# Editing a minibinder against an Asgard methyltransferase domain

The target is a methyltransferase small domain-containing protein from the Asgard group.

Target sequence: MDRDRYCLHLSGHFAISRKGTITRSIRLGGDSLRKSIDGLLLEIPPEVYDPAEDSFLLAENVVINKGERVLEVGSGSGYVTLFLAKKFPFSEFFCLDINFQATKSTQDNAYQNDVSCHIINCDLLQPLFSQERFFDVVLFNAPYLPVIEEGLLEKAWAGGKSGMDVINKFLLQLSKVLKKTGRCYLVYSSLAESTQFEKQLQKLQFEKRITDHLKLAREKIFLCEISFKK

Starting binder: MKEYKKKLKKLSNDLFDAAKIAKEELKKIEEEGYKVKVYQNNIFQNEDGGWSYKLTLYGKDKDDDDDDDDEFKFTFDFSSDDD

Predicted complex (target, then binder):
């Protein structure tokens, strides 16, 4: 009986739920999950991604300077933003998700954990952000699965017909909203790597540095830092 | 084409304006002596393509030394112009 190995710390023990393997919780029925993780009290509706090892990889490896504006794309329950806001309380956080259940979850969890933030319900980085370099830091845990699935939960995991379509659209929009001195932390699957990805980075004058990864049975999950070439 | 480009500029300004307006309202409330603990600024697209903003401030009343009963919640609603 190993029901409790997923709680409390990021180290994957009984009190720690999230090291080692990406695990997706899909509940039958309409009740929310309630979790305590890293001192955060989270309520996670069935339509909202349950934070997992990819979420912890992102949250644990971001450094934010005082006064920076931070955007998380695909905030889900808000876990990554809430973790960072507690760790870096002098920065301004923006959370974005296409899924209204996710933005509601982020709002409720932010209130419950005393975190101030801006919460945006829209698809990706809408073209309108392209006219002003507003963000110092952008965070994106990109969908991994190359399978088209219906529903908003499936969009959180899947990249349509290819994860690369979503990532390349994101990169174009990122090039417009990111400050020239800013950086993006992107989590993505080795299965989404392609010549098109590298060409898009070059075209947009970005450079990429892989800074960490998770090894899974059939793929690696990379964390990379993206910034403009000097 | 010009109409589309104008809409894109307005929407970009609306996000920046929403964040700016939130900070201005926070400052006004704090100048009146309220201690704001937490804010949430909800930004969502209307059915007609415009944007709406709902700023909620939570905190403590300005003259209250008692922690239990004097929490406040202020809510401000804004919408973008159609221009």
């Amino acid at each position: 009986m190993d029901r409790d190995r997923y709680c409390l710390h990021l180290s994957g023990h009984f009190a720690i739920s999230r090291k080692g393997t990406i695990t997706r919780s899909i509940r039958l029925g309409g009740d929310s999950l309630r979790k305590s993780i890293d001192g955060l009290l989270l309520e996670i509706p069935p339509e909202v991604y349950d934070p997992a090892e990819d979420s912890f990889l992102l949250a644990e490896n971001v450094v934010i300077n005082k006064g920076e504006r931070v955007l998380e794309v695909g905030s889900g329950s808000g876990y990554v933003t809430l973790f960072l806001a507690k760790k870096f309380p002098f920065s301004e956080f923006f959370c974005l998700d296409i899924n209204f259940q996710a933005t509601k979850s982020t709002q409720d969890n932010a209130y419950q954990n005393d975190v101030s933030c801006h919460i945006i319900n829209c698809d990706l980085l809408q073209p309108l952000f392209s006219q002003e370099r507003f963000f110092d830091v952008v965070l994106f845990n990109a969908p991994y699965l190359p399978v088209i699935e219906e529903g908003l939960l499936e969009k959180a995991w899947a990249g349509g017909k290819s994860g690369m379509d979503v990532i390349n659209k994101f990169l174009l929009q990122l090039s417009k909203v990111l400050k020239k001195t800013g950086r993006c932390y992107l989590v993505y699957s080795s299965l989404a790597e392609s010549t098109q990805f590298e060409k898009q980075l070059q075209k947009l004058q970005f450079e990429k540095r892989i800074t960490d990864h998770l090894k899974l049975a059939r793929e690696k999950i990379f964390l990379c830092e993206i910034s403009f070439k000097k | 084409m010009k109409e589309y480009k104008k809409k894109l500029k307005k929407l970009s300004n609306d996000l920046f304006d929403a964040a700016k307006i939130a900070k201005e309202e926070l400052k006004k409330i704090e100048e009146e002596g309220y201690k704001v603990k937490v804010y949430q600024n909800n930004i969502f697209q209307n059915e007609d393509g415009g944007w709406s903003y709902k700023l909620t401030l939570y905190g403590k009343d300005k003259d209250d030394d008692d922690d239990d009963d004097d929490e406040f919640k202020f809510t401000f609603d804004f919408s973008s112009d159609d221009d």

All structures and outcomes here are computed predictions, and none has been confirmed by experiment.

## Strand 2 and the positions around it

The first variant is I43->W. In the binder's strand 2, I43 forms backbone hydrogen bonds with target I119 and N121 and rests against I120. Per the model, the edit probably impairs recognition of the target. No reliable binding arrangement emerges, perhaps because tryptophan is too bulky to sit beside the paired strands.

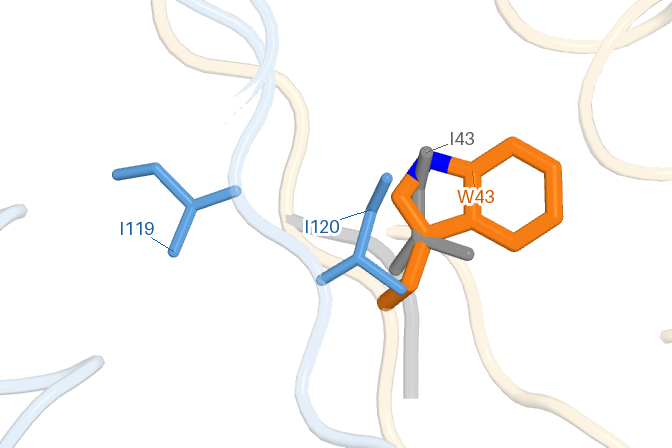
I43->W near target I119 and I120, with the old side chain in gray, the new one in orange and target residues in blue. Throughout, dashed lines are the polar contacts of just the one model drawn; the text counts only contacts that most of the models share.

Next, K5->V in strand 1 comes with S12->R in a loop. Neither original residue touches the target consistently. In silico, the pair should lower affinity. The binder shifts, but the new residues make no lasting contact either, so the cause is unclear.

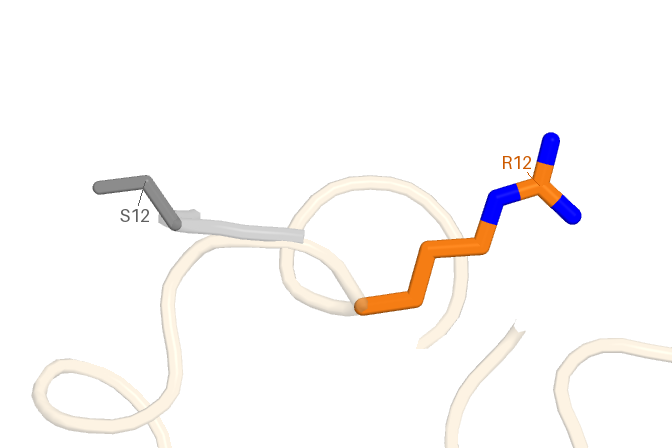
S12->R, with the old binder overlaid on the new pose and no target residue near enough to draw.

K5->E is paired with Y58->R, replacing a strand 3 tyrosine that leans on target Y111. Following these edits, the complex shows impaired predicted binding, and the binder's placement becomes uncertain. Losing the aromatic contact could be responsible, though the two edits cannot be separated.

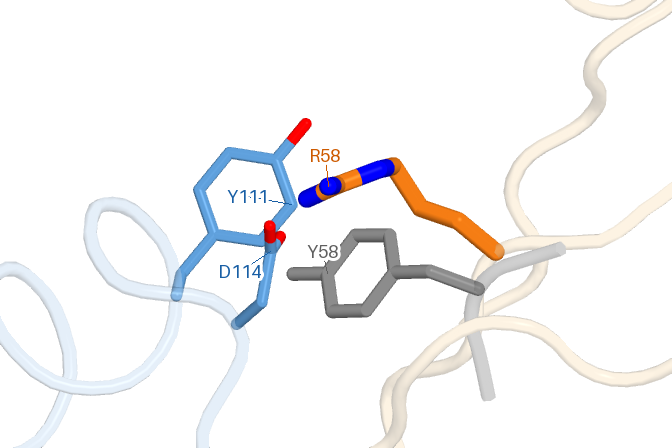
Y58->R near target Y111 and D114, with the variant overlaid on the earlier pose.

## The middle of strand 2

Y39->Q changes a binder residue that lies across target S116, C117 and H118 and makes backbone hydrogen bonds with the first two. Should it be adopted, the target is expected to be held much more weakly. The model finds no convincing pose. Glutamine can make the same backbone bonds, so the missing ring is the likely problem.

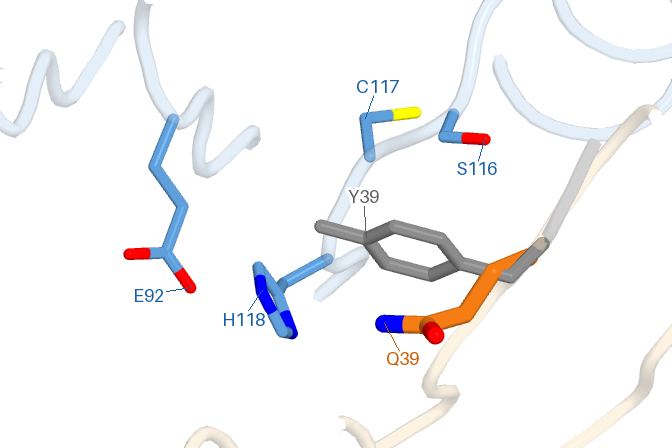
Y39->Q beside target E92, S116, C117 and H118.

Y39->G removes that side chain altogether. There is reason to expect that it makes binding far weaker. Again the binder has no dependable placement. Both replacements give up the ring's broad packing surface, and glycine may also loosen the strand.

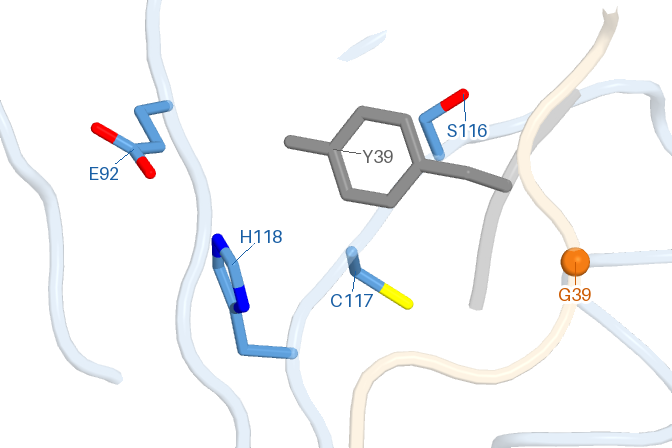
Y39->G overlaid on the earlier pose, with target E92, S116, C117 and H118.

N41->L alters a residue that pairs through its backbone with target C117 and I119, and both touches and hydrogen-bonds to H118. This variant is a weaker predicted hit than the current lead, still the starting design. Leucine keeps the pairing and packing but loses the bond to H118, while the binder shifts and its A19 leaves target F94. The amide probably helps fix the alignment.

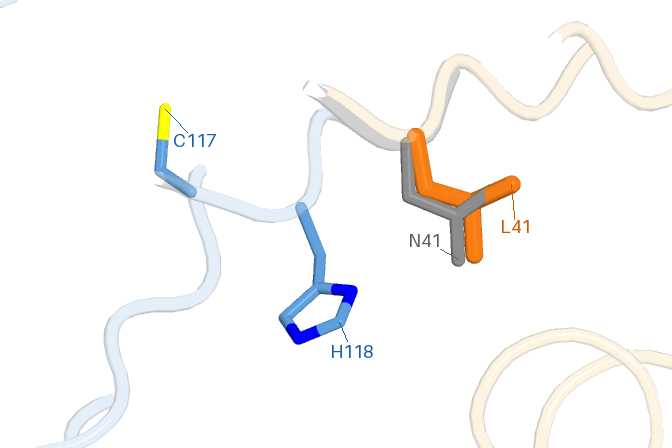
N41->L next to target C117 and H118.

Q40->K replaces a glutamine that sits against target Y111 and hydrogen-bonds to the backbone of V115. Per the model, it probably impairs recognition severely. No trustworthy complex results, suggesting that a charged amine is a poor substitute for the neutral amide here.

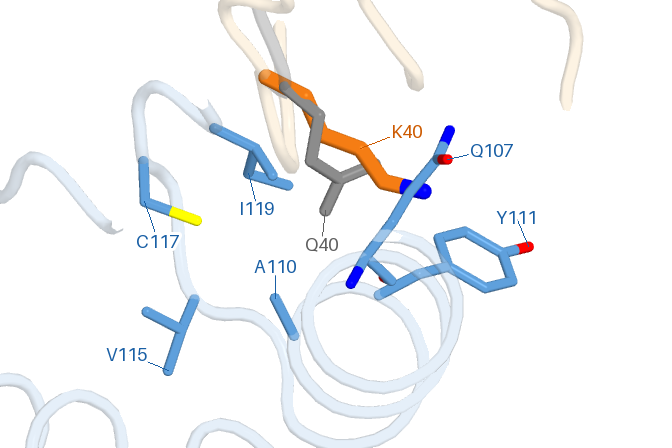
Q40->K overlaid on the earlier pose, among target Q107, A110, Y111, V115, C117 and I119.

## Loops and flanking positions

L11->K edits a binder loop residue with no regular target contact. In silico, it should raise affinity, and this variant becomes the current lead. The lysine makes no regular contact either, so the interface offers no direct explanation.

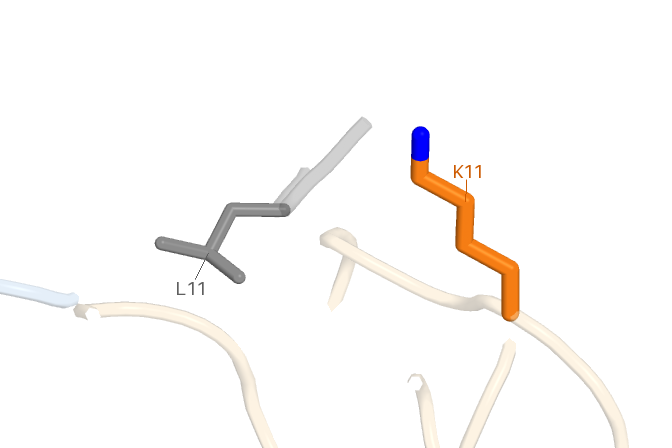
L11->K, with the old binder overlaid on the new pose and no target residue within drawing range.

Y58->L revisits the tyrosine facing target Y111, this time alone. Following the edit, the complex shows greatly impaired predicted binding. As with arginine, the pose is uncertain. Being hydrophobic seems insufficient here, and the flat aromatic ring may be what counts.

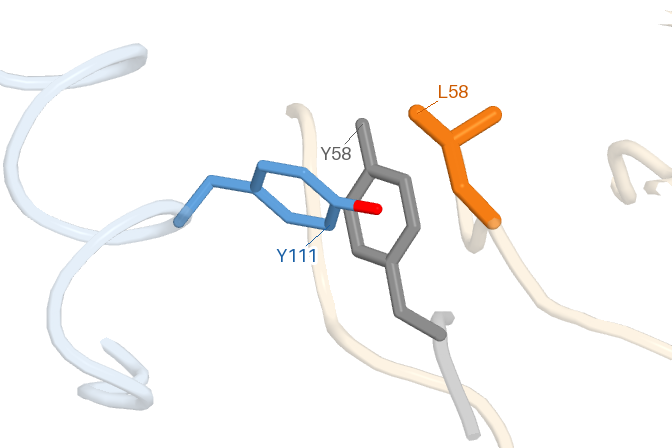
Y58->L beside target Y111.

F44->P changes a strand 2 residue that only grazes target N121. Should it be adopted, the model expects a much weaker hold on the target. Proline still brushes N121, and binder Q40 gains contact with target I119, which hardly explains the drop. Proline lacks a backbone NH and may distort the strand right beside the pairing residue I43.

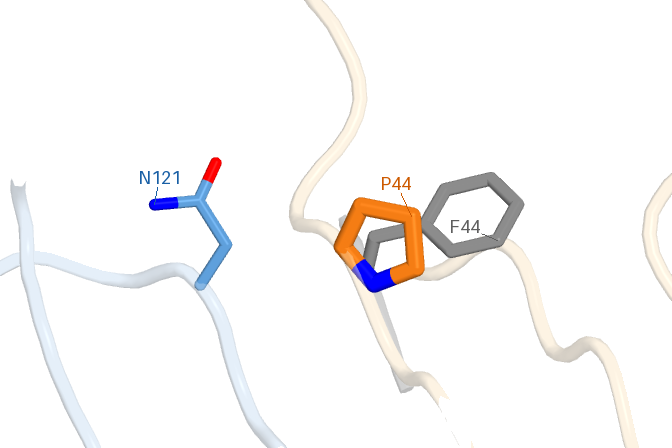
F44->P near target N121.

D14->L swaps a loop aspartate that lightly touches target S130. There is reason to expect that binding becomes neither stronger nor weaker, and the edit is not kept. Leucine finds no stable partner, so the original touch probably contributes little.

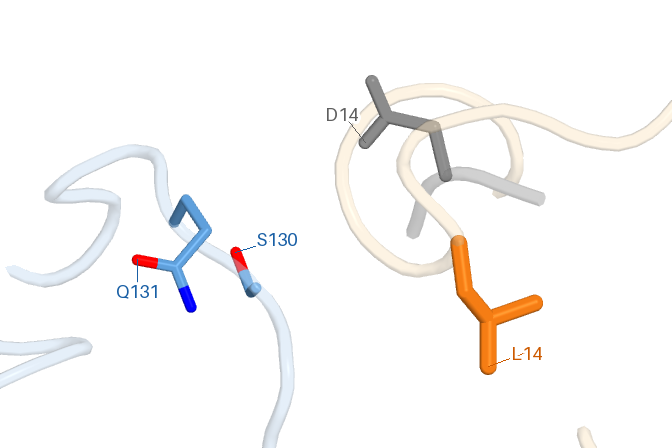
D14->L near target S130 and Q131.

## Helix 1 and the neighboring sheet

F16->K replaces a helix 1 residue that rests on target F134. The variant is a stronger predicted hit and becomes the current lead, carrying L11->K along. Lysine still lies against F134, while binder L15 gains contacts with target F134 and F135. The slimmer side chain may let the helix settle onto this aromatic patch.

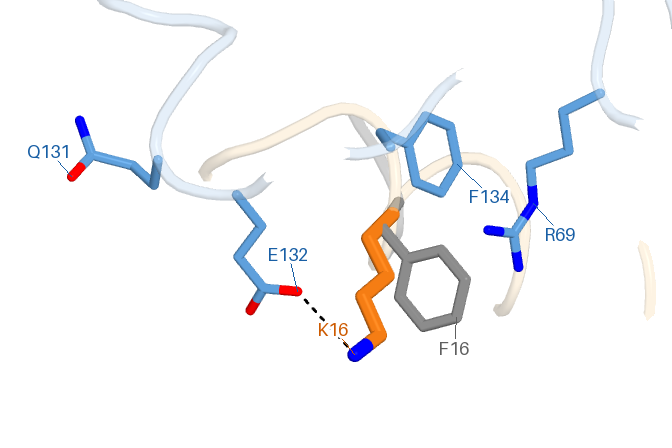
F16->K with target R69, Q131, E132 and F134.

D48->K reverses a charge in a binder loop that has no persistent target contact. Per the model, it probably leaves recognition intact, and the current lead stands. Lysine also stays clear of the target, which likely explains the tolerance.

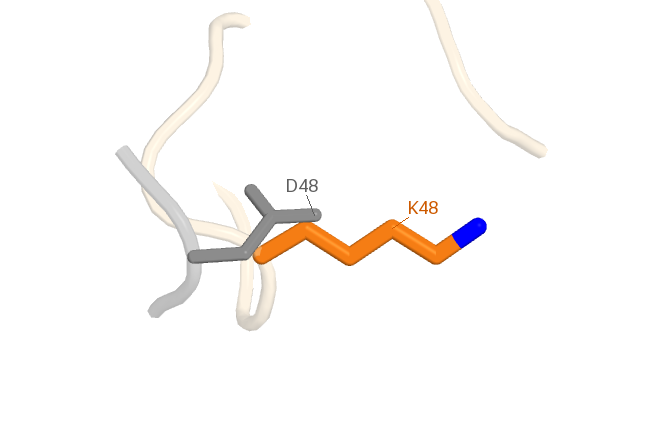
D48->K, with no target residue close enough to show.

I43->V trims the side chain lying on target I120. In silico, it should leave affinity about the same, and it is not carried forward. Valine preserves that contact and the backbone bonds to target I119 and N121, while binder K16 now touches target E132. Taken with the tryptophan result, this suggests a site suited to compact, branched residues.

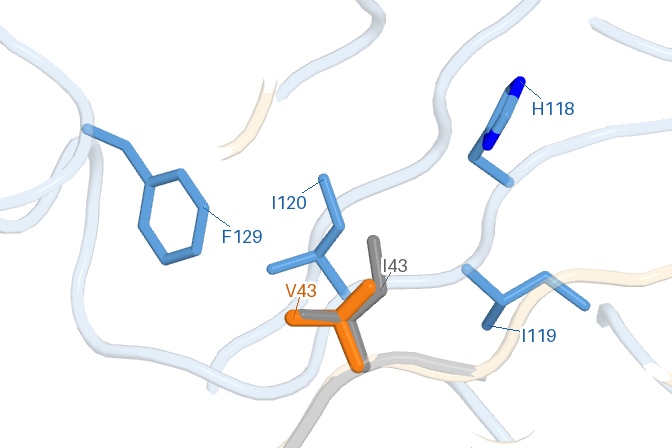
I43->V beside target H118, I119, I120 and F129.

A22->F enlarges a helix 1 residue that just reaches target H118. Following the edit, the complex shows sharply impaired predicted binding. The ring presses against H118, and binder W51 gains contact with target P127. However, binder A19 loses target F94, and binder K23 loses its salt bridge to target E92. The added bulk plausibly wedges the helix away.

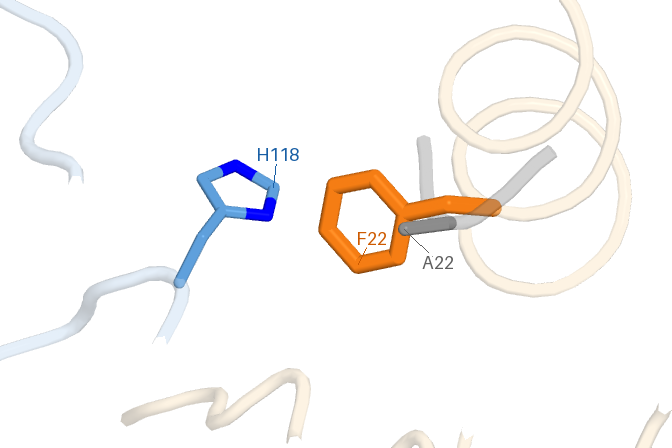
A22->F against target H118.

V38->S and N42->L arrive together in strand 2. V38 contacts target D114, V115 and S116, while N42 skims Q107 and I119. Should both be adopted, the target is predicted to be held about equally tightly, so the current lead stays.

S38 retains target D114 and V115, and L42 settles on I119. Binder Q40 gains target A110 and Y111 and trades a backbone hydrogen bond partner, Q107, for V115. Binder L15 loses target F129, and binder W51 loses target C122. These gains and losses may cancel.

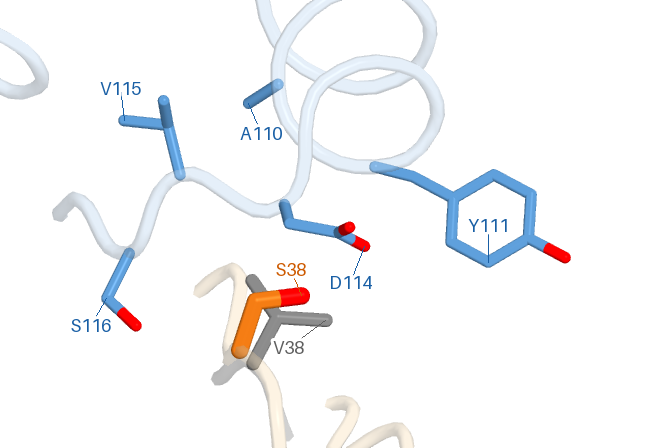
V38->S near target A110, Y111, D114, V115 and S116.

V38->S is then combined with A19->R, which replaces a helix 1 alanine touching target F94. There is reason to expect that the pair makes binding stronger, and both edits join the current lead.

R19 reaches target E92, H118 and F134 and forms a salt bridge with E92, despite the like charge of target R69 nearby. S38 again keeps target D114 and V115. Binder L15 gains a backbone hydrogen bond with target L128 and binder Q40 gains target A110 and Y111, though Q40's bond to Q107 and Y39's packing against C117 disappear. The salt bridge is a plausible contributor, but neither edit is tested alone.

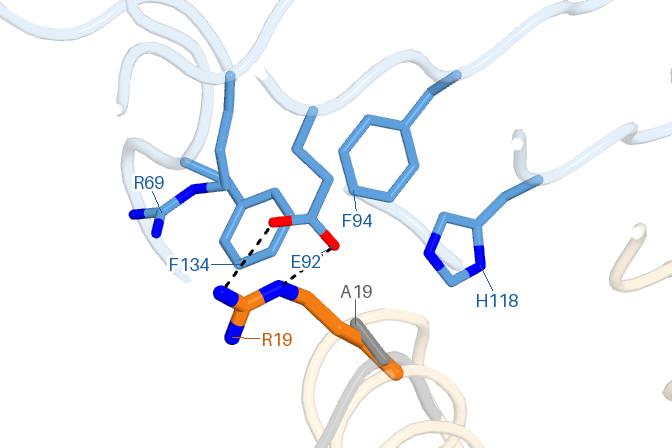
A19->R among target R69, E92, F94, H118 and F134.

Q40->E changes a residue that now contacts target Q107, A110, Y111 and I119 and hydrogen-bonds to the V115 backbone. This variant is a far weaker predicted hit than the current lead. Glutamate engages only Q107, the binder shifts, and its L15 and K16 lose contacts with target L128, F134 and F135. A carboxylate cannot donate a hydrogen bond to a backbone carbonyl, and the lysine result suggests that either charge fits poorly here.

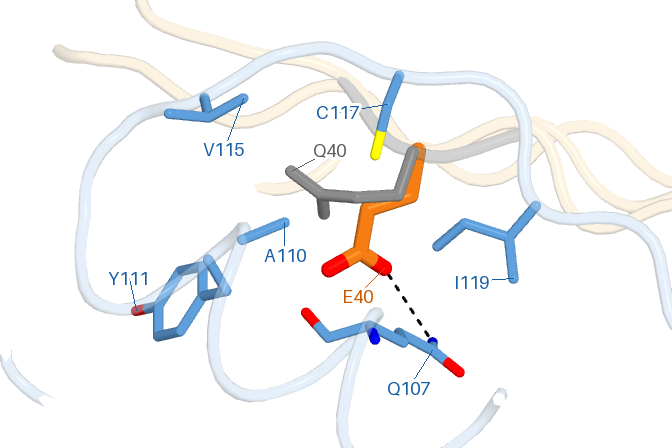
Q40->E among target Q107, A110, Y111, V115, C117 and I119.

## What this target wants from a binder

The best design carries L11->K, F16->K, A19->R and V38->S. Its interface is confidently modelled, and it is predicted to bind far better than the starting design.

Final binder: MKEYKKKLKKKSNDLKDARKIAKEELKKIEEEGYKVKSYQNNIFQNEDGGWSYKLTLYGKDKDDDDDDDDEFKFTFDFSSDDD

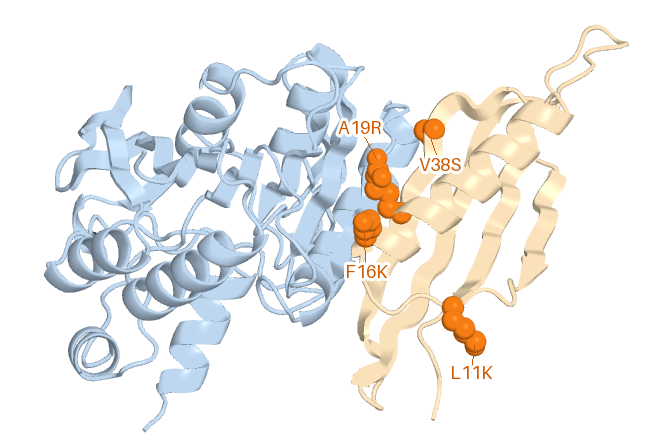
The final complex, with the target in pale blue, the binder in pale orange and the side chains that differ from the start as orange spheres.

The predictions favor a binder strand that pairs with target C117, I119 and N121 through positions 39, 41 and 43. They prefer tyrosine at 39, neutral amides at 40 and 41 for hydrogen bonding to target V115 and H118, and isoleucine or valine at 43 against I120. Binder Y58 supplies an aromatic partner for target Y111.

On helix 1, the favored design places L15 against target F94, F129, F134 and F135. Long, positive side chains surround it: K16 forms a salt bridge with target E132, and R19 and K23 with target E92, although R19 is supported only together with S38. Lysine at binder position 11 is also favored, for reasons the contacts leave open.

The predictions argue against large aromatics at binder positions 22 and 43, either charge at 40, leucine at 41, proline at 44, and giving up the rings at 39 and 58.